# Side-chain replacements in an antibody Fv against a CdiA-CT RNase A domain

The target is a bacterial protein containing a CdiA-CT RNase A domain. Its site combines a helical surface, bearing charged, polar and hydrophobic side chains, with a neighbouring loop and strand.

Target sequence: MTAPSVRARADRAATYPDRETEQWATRQVVTLNEQVIHRWLAQSTRRRLVVEATWPSRPEPVGTVLTFGMMLTGQPPVPVRGARVVLLRDPPGDAGPYGFTVHASFPVHL

Starting heavy and light chains: VH: QVQLVQSGAEVKKPGASVKVSCKASGYTFANRLMHWVRQAPGQGLEWMGYIYTKSGNAKYNEKFKGKATMTSDTSASTAYMELSSLRSDDTAVYYCARPSLLKMIFAYWGQGTTVTVSS VL: DIVMTQSPSTLSASVGDRVTITCKASQSIGLNLAWYQQKPGKAPKLLISDASVLQSGVPSRFSGSGSGTEFTLTISSLQPDDFATYFCQQDRRTPLTFGQGTKLEIK

The predicted pose of the binder on its target:
Amino acid sequence: MTAPSVRARADRAATYPDRETEQWATRQVVTLNEQVIHRWLAQSTRRRLVVEATWPSRPEPVGTVLTFGMMLTGQPPVPVRGARVVLLRDPPGDAGPYGFTVHASFPVHL
Amino acid sequence: QVQLVQSGAEVKKPGASVKVSCKASGYTFANRLMHWVRQAPGQGLEWMGYIYTKSGNAKYNEKFKGKATMTSDTSASTAYMELSSLRSDDTAVYYCARPSLLKMIFAYWGQGTTVTVSS
Amino acid sequence: DIVMTQSPSTLSASVGDRVTITCKASQSIGLNLAWYQQKPGKAPKLLISDASVLQSGVPSRFSGSGSGTEFTLTISSLQPDDFATYFCQQDRRTPLTFGQGTKLEIK
């Protein structure tokens, strides 16, 4: 059993059910945003790029989100069908074949 | 629109060499992988390797080390694959293919270059 | 190397039939599987990525399922355009490997 991936912020936790779903969602978000990513790499100097996608027709949610406020009021985690991926531009002297790396990936309500 | 246009068919004798080209358009060629896949007549698909167009570094399937040499020319947006010491079992269609980001799956293929090696 | 084995090697079917092609991996590849269609004289065409994600422009009668070591491609109602050879491919690790192919023929 693969431990679920958890991305915590000051006020929430976002959890994929397993590593395979995290990989799937990350790969899809990047594929669906390929043009935006290529433009960012070619025409911008920003170090990070945030890209997102949603799959409203997917049979299973891609993960859950639980805010601190929800936990305090006893609410269960909310299933979500979207994901957000944060990309970092590779350093100029140490670029890999894509020019970026995946810094973070987490499910999100969109 | 992404296009990969390959050089024309080649007929060669055993012992010769051949250099197949793959010209890319519709995207930025630099800083990308270009893959090569071969298909012998009536056979399945075999991955040969890729080249990273920025550095010119290539990763080869061990089966084709010493047989294939992959290069690129970023100013011409063209990848090349040279086959040396050709034998009759090198007869195949050779494809270039561009992978998706973070994936090595291919939505874009060249039309293929048929190399025929016969005495 | 990860060996990809398809079955059957040849499949005869009629227009309207439901067909299933199986692909097995020699070790777990998670969801890192693609399906291609190839017609004579043409380059392969990507149908499905990540085991089940239908590519743009591919008819909805095509579907994929599976994870780990066993995967299927299903065509729910065959059309004349679907008679072709089908290949699976893993992209979990290099060397990338393809199944040997399944030729789908008119009965």

The helical part runs from target E20 to L41 and the loop from D94 to G99, followed by F100 and V102 on the strand. Binder residues are always labelled heavy or light, and numbering is sequential along each chain.

All structures and binding outcomes here are computed, and none has been checked by experiment. Each variant is compared with its parent, the best design up to that point.

## Heavy R32→L and heavy K103→Q

Heavy R32 hydrogen-bonds to target H38 and rests against it. Heavy K103 hydrogen-bonds to target T31 and lies along the like-charged R27. As a result of replacing them with leucine and glutamine, predicted affinity is lost.

The variant cannot be placed reliably on the target. Losing polar contacts may outweigh any relief of charge repulsion, but the two effects cannot be separated.

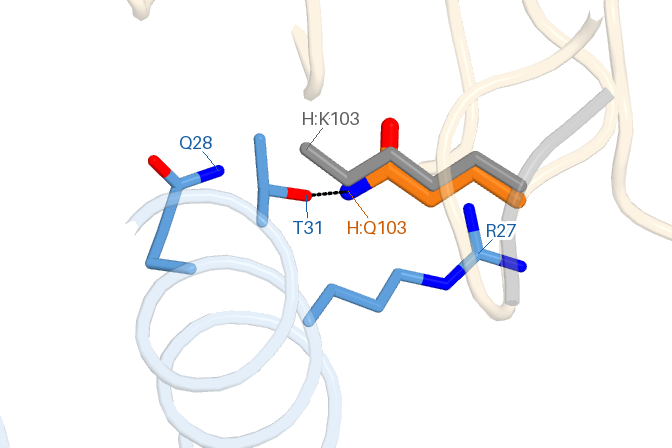
Heavy K103→Q beside target R27, Q28 and T31, with the old side chain gray, the new one orange and target residues blue. Throughout, dashed lines are the polar contacts of just the one model drawn; the text goes by what most predictions agree on, which may be fewer bonds.

## Heavy L33→P and heavy L101→M

Heavy L33 touches target P97, while heavy L101 nestles among target V30, E34, I37, H38, Y98 and F100. After these replacements, modelled binding deteriorates sharply.

No dependable binding geometry emerges. Proline could distort CDR-H1, and flexible methionine may fill the hydrophobic patch less well than leucine.

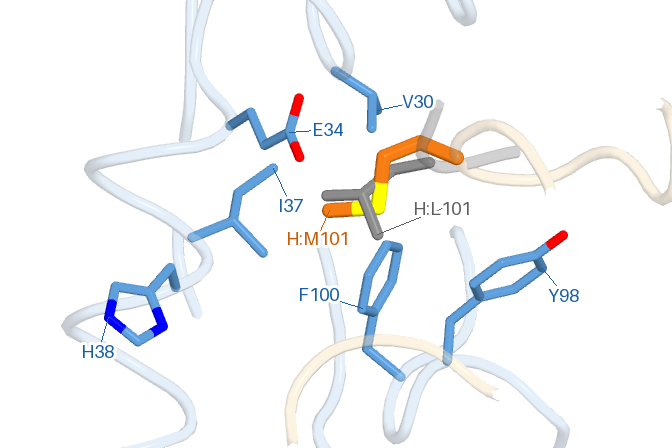
Heavy L101→M among target V30, I37, Y98 and F100.

## Heavy L102→V and light D50→Y

Heavy L102 contacts target V30, Y98 and F100, and its backbone hydrogen-bonds to R27. Light D50 lies against target W24, forms a salt bridge with R27 and hydrogen-bonds to Q28. The predicted outcome is a large loss of affinity.

The complex is too uncertain to read contacts from. Valine shortens the hydrophobic reach and tyrosine removes a countercharge to target R27, so either could be responsible.

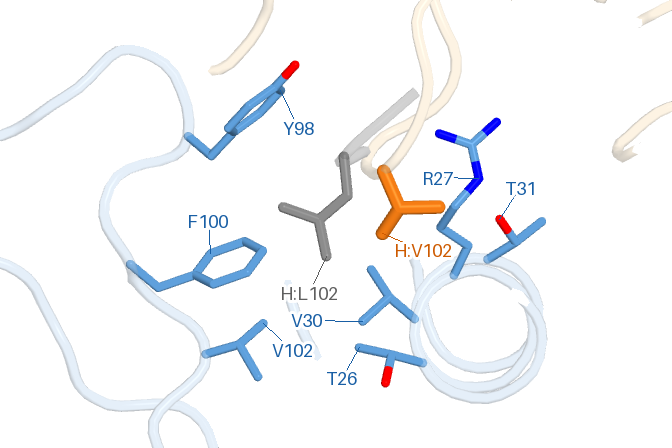
Heavy L102→V, overlaid on the parent's pose, near target R27, V30, Y98 and F100.

## Heavy L101→V and light D50→S

Heavy L101 sits in the patch around target V30 and I37, and light D50 pairs with target R27. Given valine and serine in their places, the variant is expected to fall far short of the parent in binding.

Its placement is unresolved. Plausibly, valine leaves space unfilled while neutral serine cannot maintain the salt bridge.

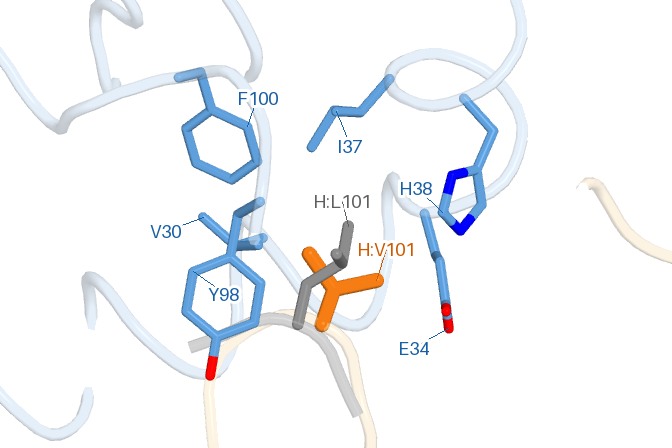
Heavy L101→V, overlaid on the parent's pose, among target V30, I37, Y98 and F100.

## Heavy S100→R and light L31→Y

Heavy S100 in CDR-H3 only grazes target Y98, and light L31 in CDR-L1 leans on target W24. With arginine and tyrosine here, a great deal of predicted affinity is gained, and both are carried forward.

Heavy R100 lies against target T31 and forms a salt bridge with E34, which gives up its pairing with heavy R98. Light Y31 spans target E20 and W24. New hydrogen bonds join the heavy L101 backbone to target E34 and heavy K103 to target Q28. Both larger side chains seem to extend coverage of the helical surface, though neither can take the credit alone.

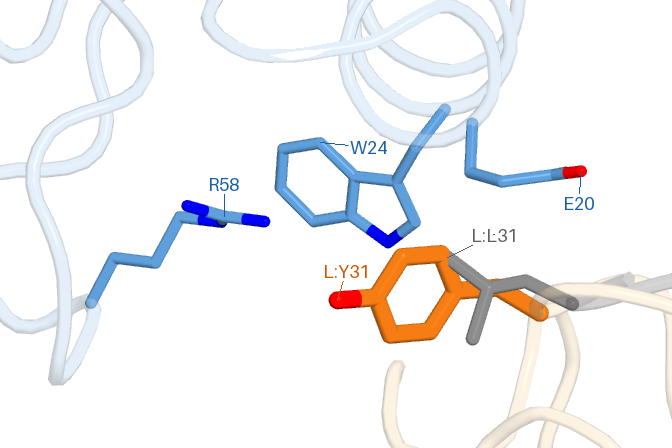
Light L31→Y beside target E20, W24 and R58.

## Heavy R32→F

In the new parent, heavy R32 still hydrogen-bonds to target H38. After replacement with phenylalanine, computed binding deteriorates greatly.

The ring meets target H38 without that bond, and heavy R98 regains its salt bridge with target E34. Nonpolar contact is apparently a poor substitute for arginine's hydrogen bonding.

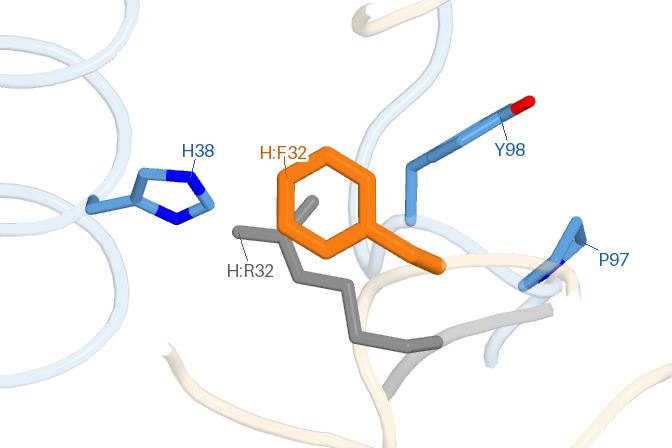
Heavy R32→F near target H38, P97 and Y98.

## Light N32→D

Light N32 makes only glancing contact with target Q23 and R27. For aspartate, the prediction is a large loss of affinity.

There is no trustworthy pose to explain this. An acid near target R27 looks attractive, but light D50 and D91 already pair with it, and further negative charge may repel them.

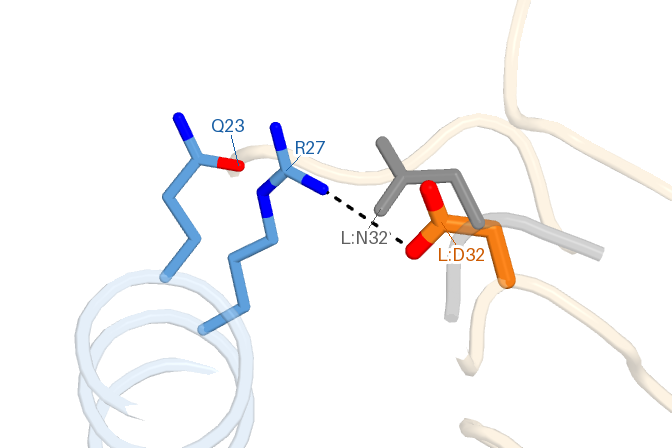
Light N32→D beside target Q23 and R27.

## Light Y31→D

Light Y31 lies across target E20 and W24. Given aspartate instead, the variant is expected to bind far less well than the parent.

Its contacts cannot be assigned with confidence. The replacement probably sacrifices aromatic packing while putting a negative charge near target E20.

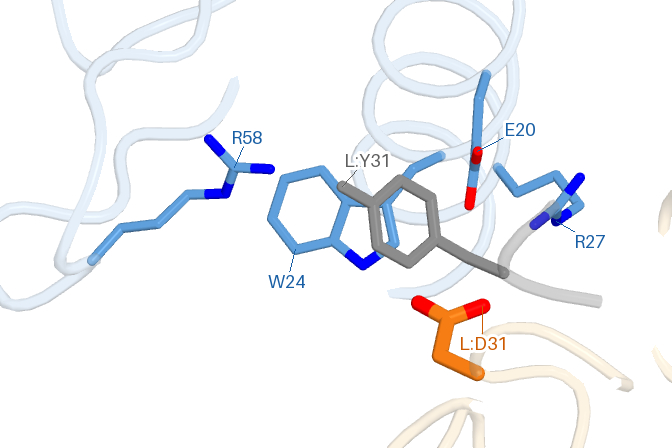
Light Y31→D near target E20, W24, R27 and R58.

## Heavy L33→D and light R92→K

Heavy L33 rests on target P97 and Y98. Light R92 forms a salt bridge with target E20 and hydrogen-bonds to Q23. As a result of these replacements, much predicted affinity is lost.

The binding mode is uncertain. Burying aspartate against nonpolar rings is likely costly, and lysine keeps the charge without arginine's hydrogen-bonding geometry.

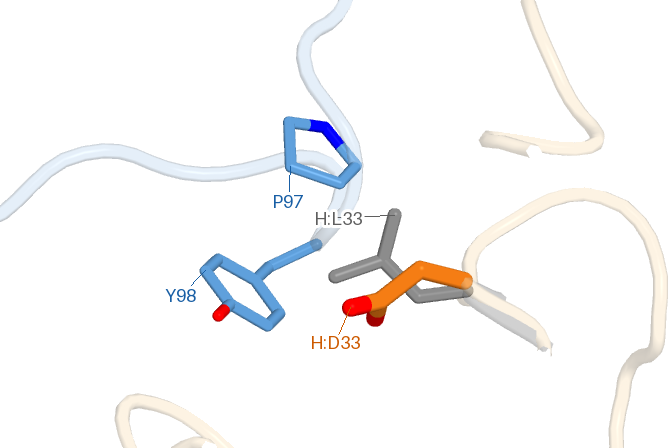
Heavy L33→D, overlaid on the parent's pose, beside target P97 and Y98.

## Heavy Y52→N

Heavy Y52 in CDR-H2 covers target A95, G96 and P97, hydrogen-bonding to the backbone of A95 and G96. With asparagine, modelled binding improves, and this variant becomes the parent.

Heavy N52 keeps the bond to target A95, and heavy K54 now contacts that alanine too. A compact polar group may let the two loops settle together more comfortably than the ring allows.

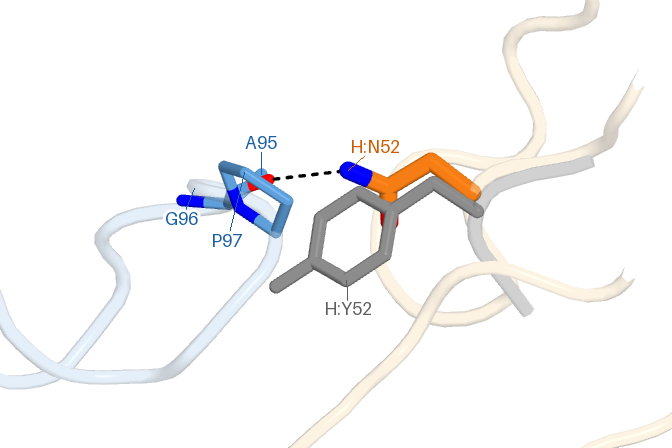
Heavy Y52→N beside target A95, G96 and P97.

## Heavy I105→Y and light V53→Y

Heavy I105 brushes target R27, and light V53 sits against target W24. With tyrosine at both positions, the predicted outcome is a large drop in affinity.

Heavy Y105 only skims target R27 and T31, while light Y53 meets target Q28 instead of W24. Hydrogen bonds from heavy L102 to target R27 and from heavy K103 to target Q28 disappear, and the lysine's charge comes close to R27. The added bulk appears to disturb this polar network.

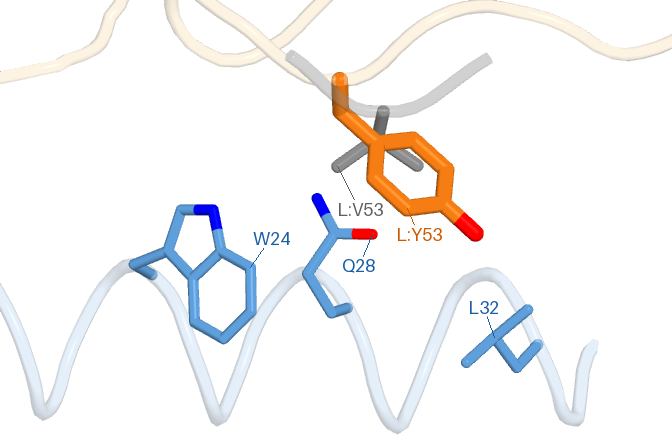
Light V53→Y near target W24, Q28 and L32.

## Heavy S55→Y

Heavy S55 is in marginal contact with target A95. Given tyrosine, the variant is expected to trail the parent in binding by a wide margin.

The ring settles on target A95, but heavy N52 loses its hydrogen bond there and heavy K54 its contact. Tyrosine seems to displace more useful interactions than it supplies.

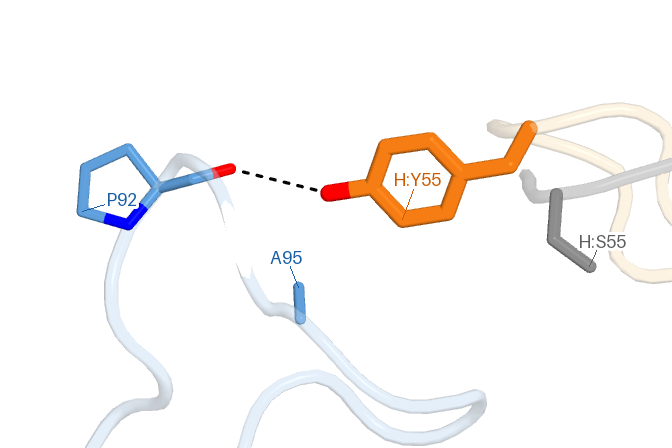
Heavy S55→Y beside target P92 and A95.

## Light G30→R and light D50→W

Light G30 scarcely reaches target E20. Light D50 pairs with target R27 and both touches and hydrogen-bonds to Q28. With arginine and tryptophan, predicted affinity falls steeply.

No reliable arrangement is found. Every replacement tried at light D50 removes its charge and fares badly, which suggests the salt bridge matters, although each comes with another change.

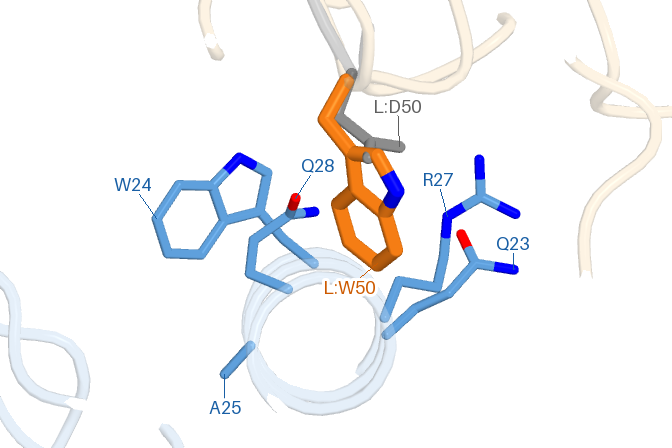
Light D50→W, overlaid on the parent's pose, near target W24, R27 and Q28.

## Heavy N31→V and heavy K103→R

Heavy N31 contacts target Y98. Heavy K103 runs along target R27 and hydrogen-bonds to Q28 and T31. After the two replacements, computed binding deteriorates.

Heavy V31 still meets target Y98. Heavy R103 lacks the lysine's hydrogen bonds and brings its charge near target R27, which loses its salt bridges to light D50 and D91 and its bond to heavy L102. This points toward the arginine, without isolating it.

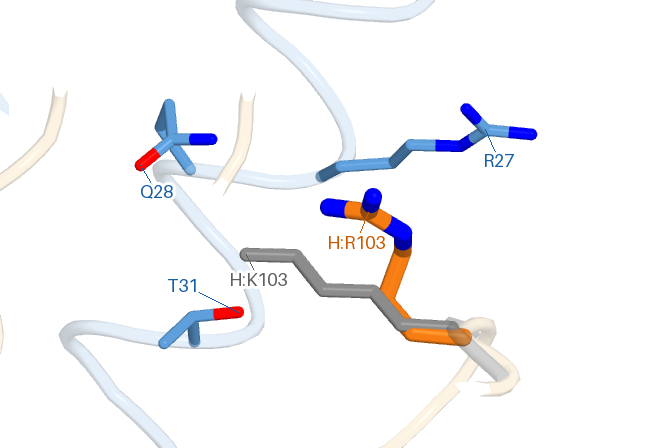
Heavy K103→R beside target R27, Q28 and T31.

## Heavy R32→K and light Y31→L

In this parent, heavy R32 faces the target loop, hydrogen-bonding to the backbone of D94 and G96 and holding P97 through packing and a main-chain bond. Light Y31 covers target E20 and W24. The prediction for lysine and leucine is a loss of affinity.

Heavy K32 retains only the target P97 interactions, and light L31 only the contact with target W24. Each smaller side chain gives something up, so both may contribute.

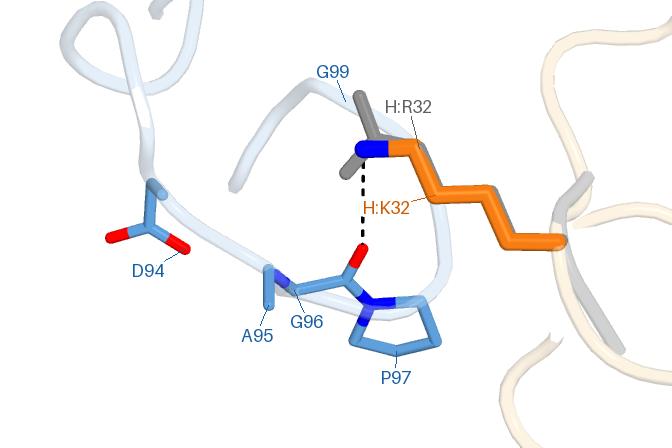
Heavy R32→K near target D94, G96 and P97.

## Heavy T28→A

Heavy T28 lies at the rim, just reaching target H38 and A42. Given alanine, the variant is expected to roughly equal the parent in binding, and the parent is kept.

Heavy A28 still grazes target H38, so the threonine side chain probably contributes little in this setting.

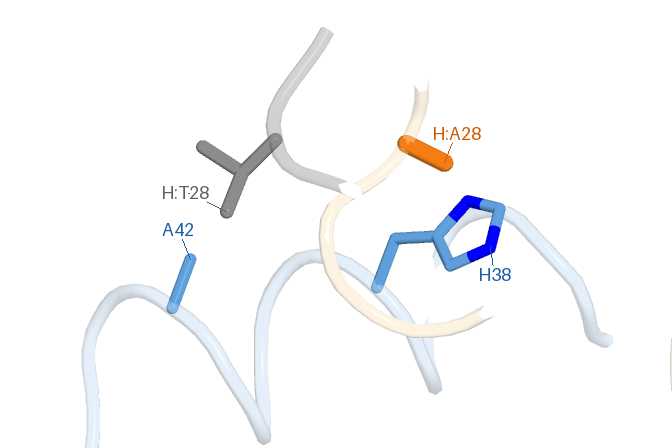
Heavy T28→A beside target H38 and A42.

## Heavy I105→S

Heavy I105 in CDR-H3 has only a faint contact with target R27. As a result of its replacement with serine, predicted affinity is gained, and the change is kept.

Serine makes no persistent target contact. Elsewhere, the heavy T28 backbone hydrogen-bonds to target H38, heavy R100 bonds to the target T31 backbone, and heavy L102 closes against target R27. The benefit looks indirect: less bulk may let CDR-H3 seat better, consistent with the poor result for the variant carrying tyrosine here.

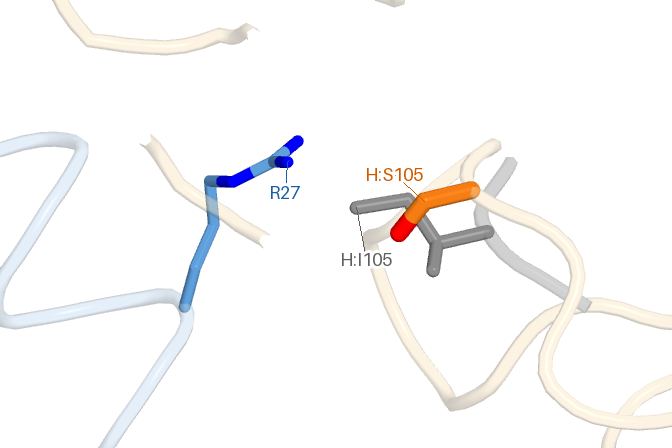
Heavy I105→S near target R27.

## What the target asks of a binder

The best design overall carries heavy Y52→N, S100→R and I105→S with light L31→Y. Its interface is modelled with confidence, and its predicted binding is far better than that of the starting design.

Final heavy and light chains: VH: QVQLVQSGAEVKKPGASVKVSCKASGYTFANRLMHWVRQAPGQGLEWMGYINTKSGNAKYNEKFKGKATMTSDTSASTAYMELSSLRSDDTAVYYCARPRLLKMSFAYWGQGTTVTVSS VL: DIVMTQSPSTLSASVGDRVTITCKASQSIGYNLAWYQQKPGKAPKLLISDASVLQSGVPSRFSGSGSGTEFTLTISSLQPDDFATYFCQQDRRTPLTFGQGTKLEIK

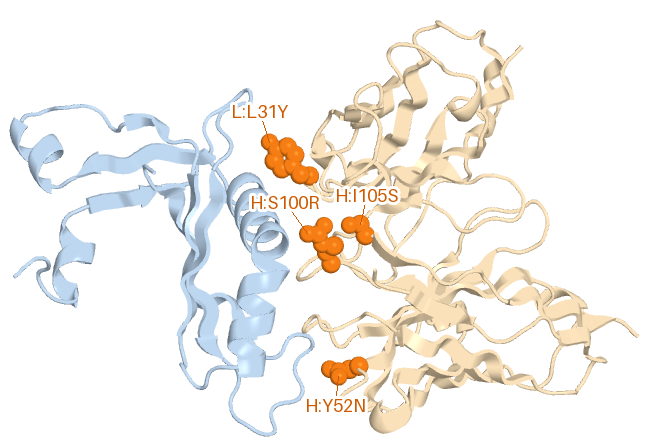
The whole final complex, with the target pale blue, the binder pale orange and side chains that differ from the start as orange spheres.

The predictions favor leucines at heavy 101 and 102 against the hydrophobic patch around target V30 and Y98, with nonpolar heavy L33 on target P97. Around this core they favor matched charges: heavy R100 for target E34, light D50 and D91 for target R27, and light R92 for target E20. An aromatic ring at light 31 suits target E20 and W24, and lysine at heavy 103 reaches target Q28. Many of these preferences rest on paired replacements and remain inferences.

Along the target loop, the predictions favor side chains that hydrogen-bond to backbone, namely arginine at heavy 32 and compact asparagine at heavy 52. They prefer small residues at heavy 55 and 105, and perhaps light 53, while heavy 28 tolerates alanine. They argue against acids at light 31 and 32, and against bulk or positive charge that unsettles the network around target R27.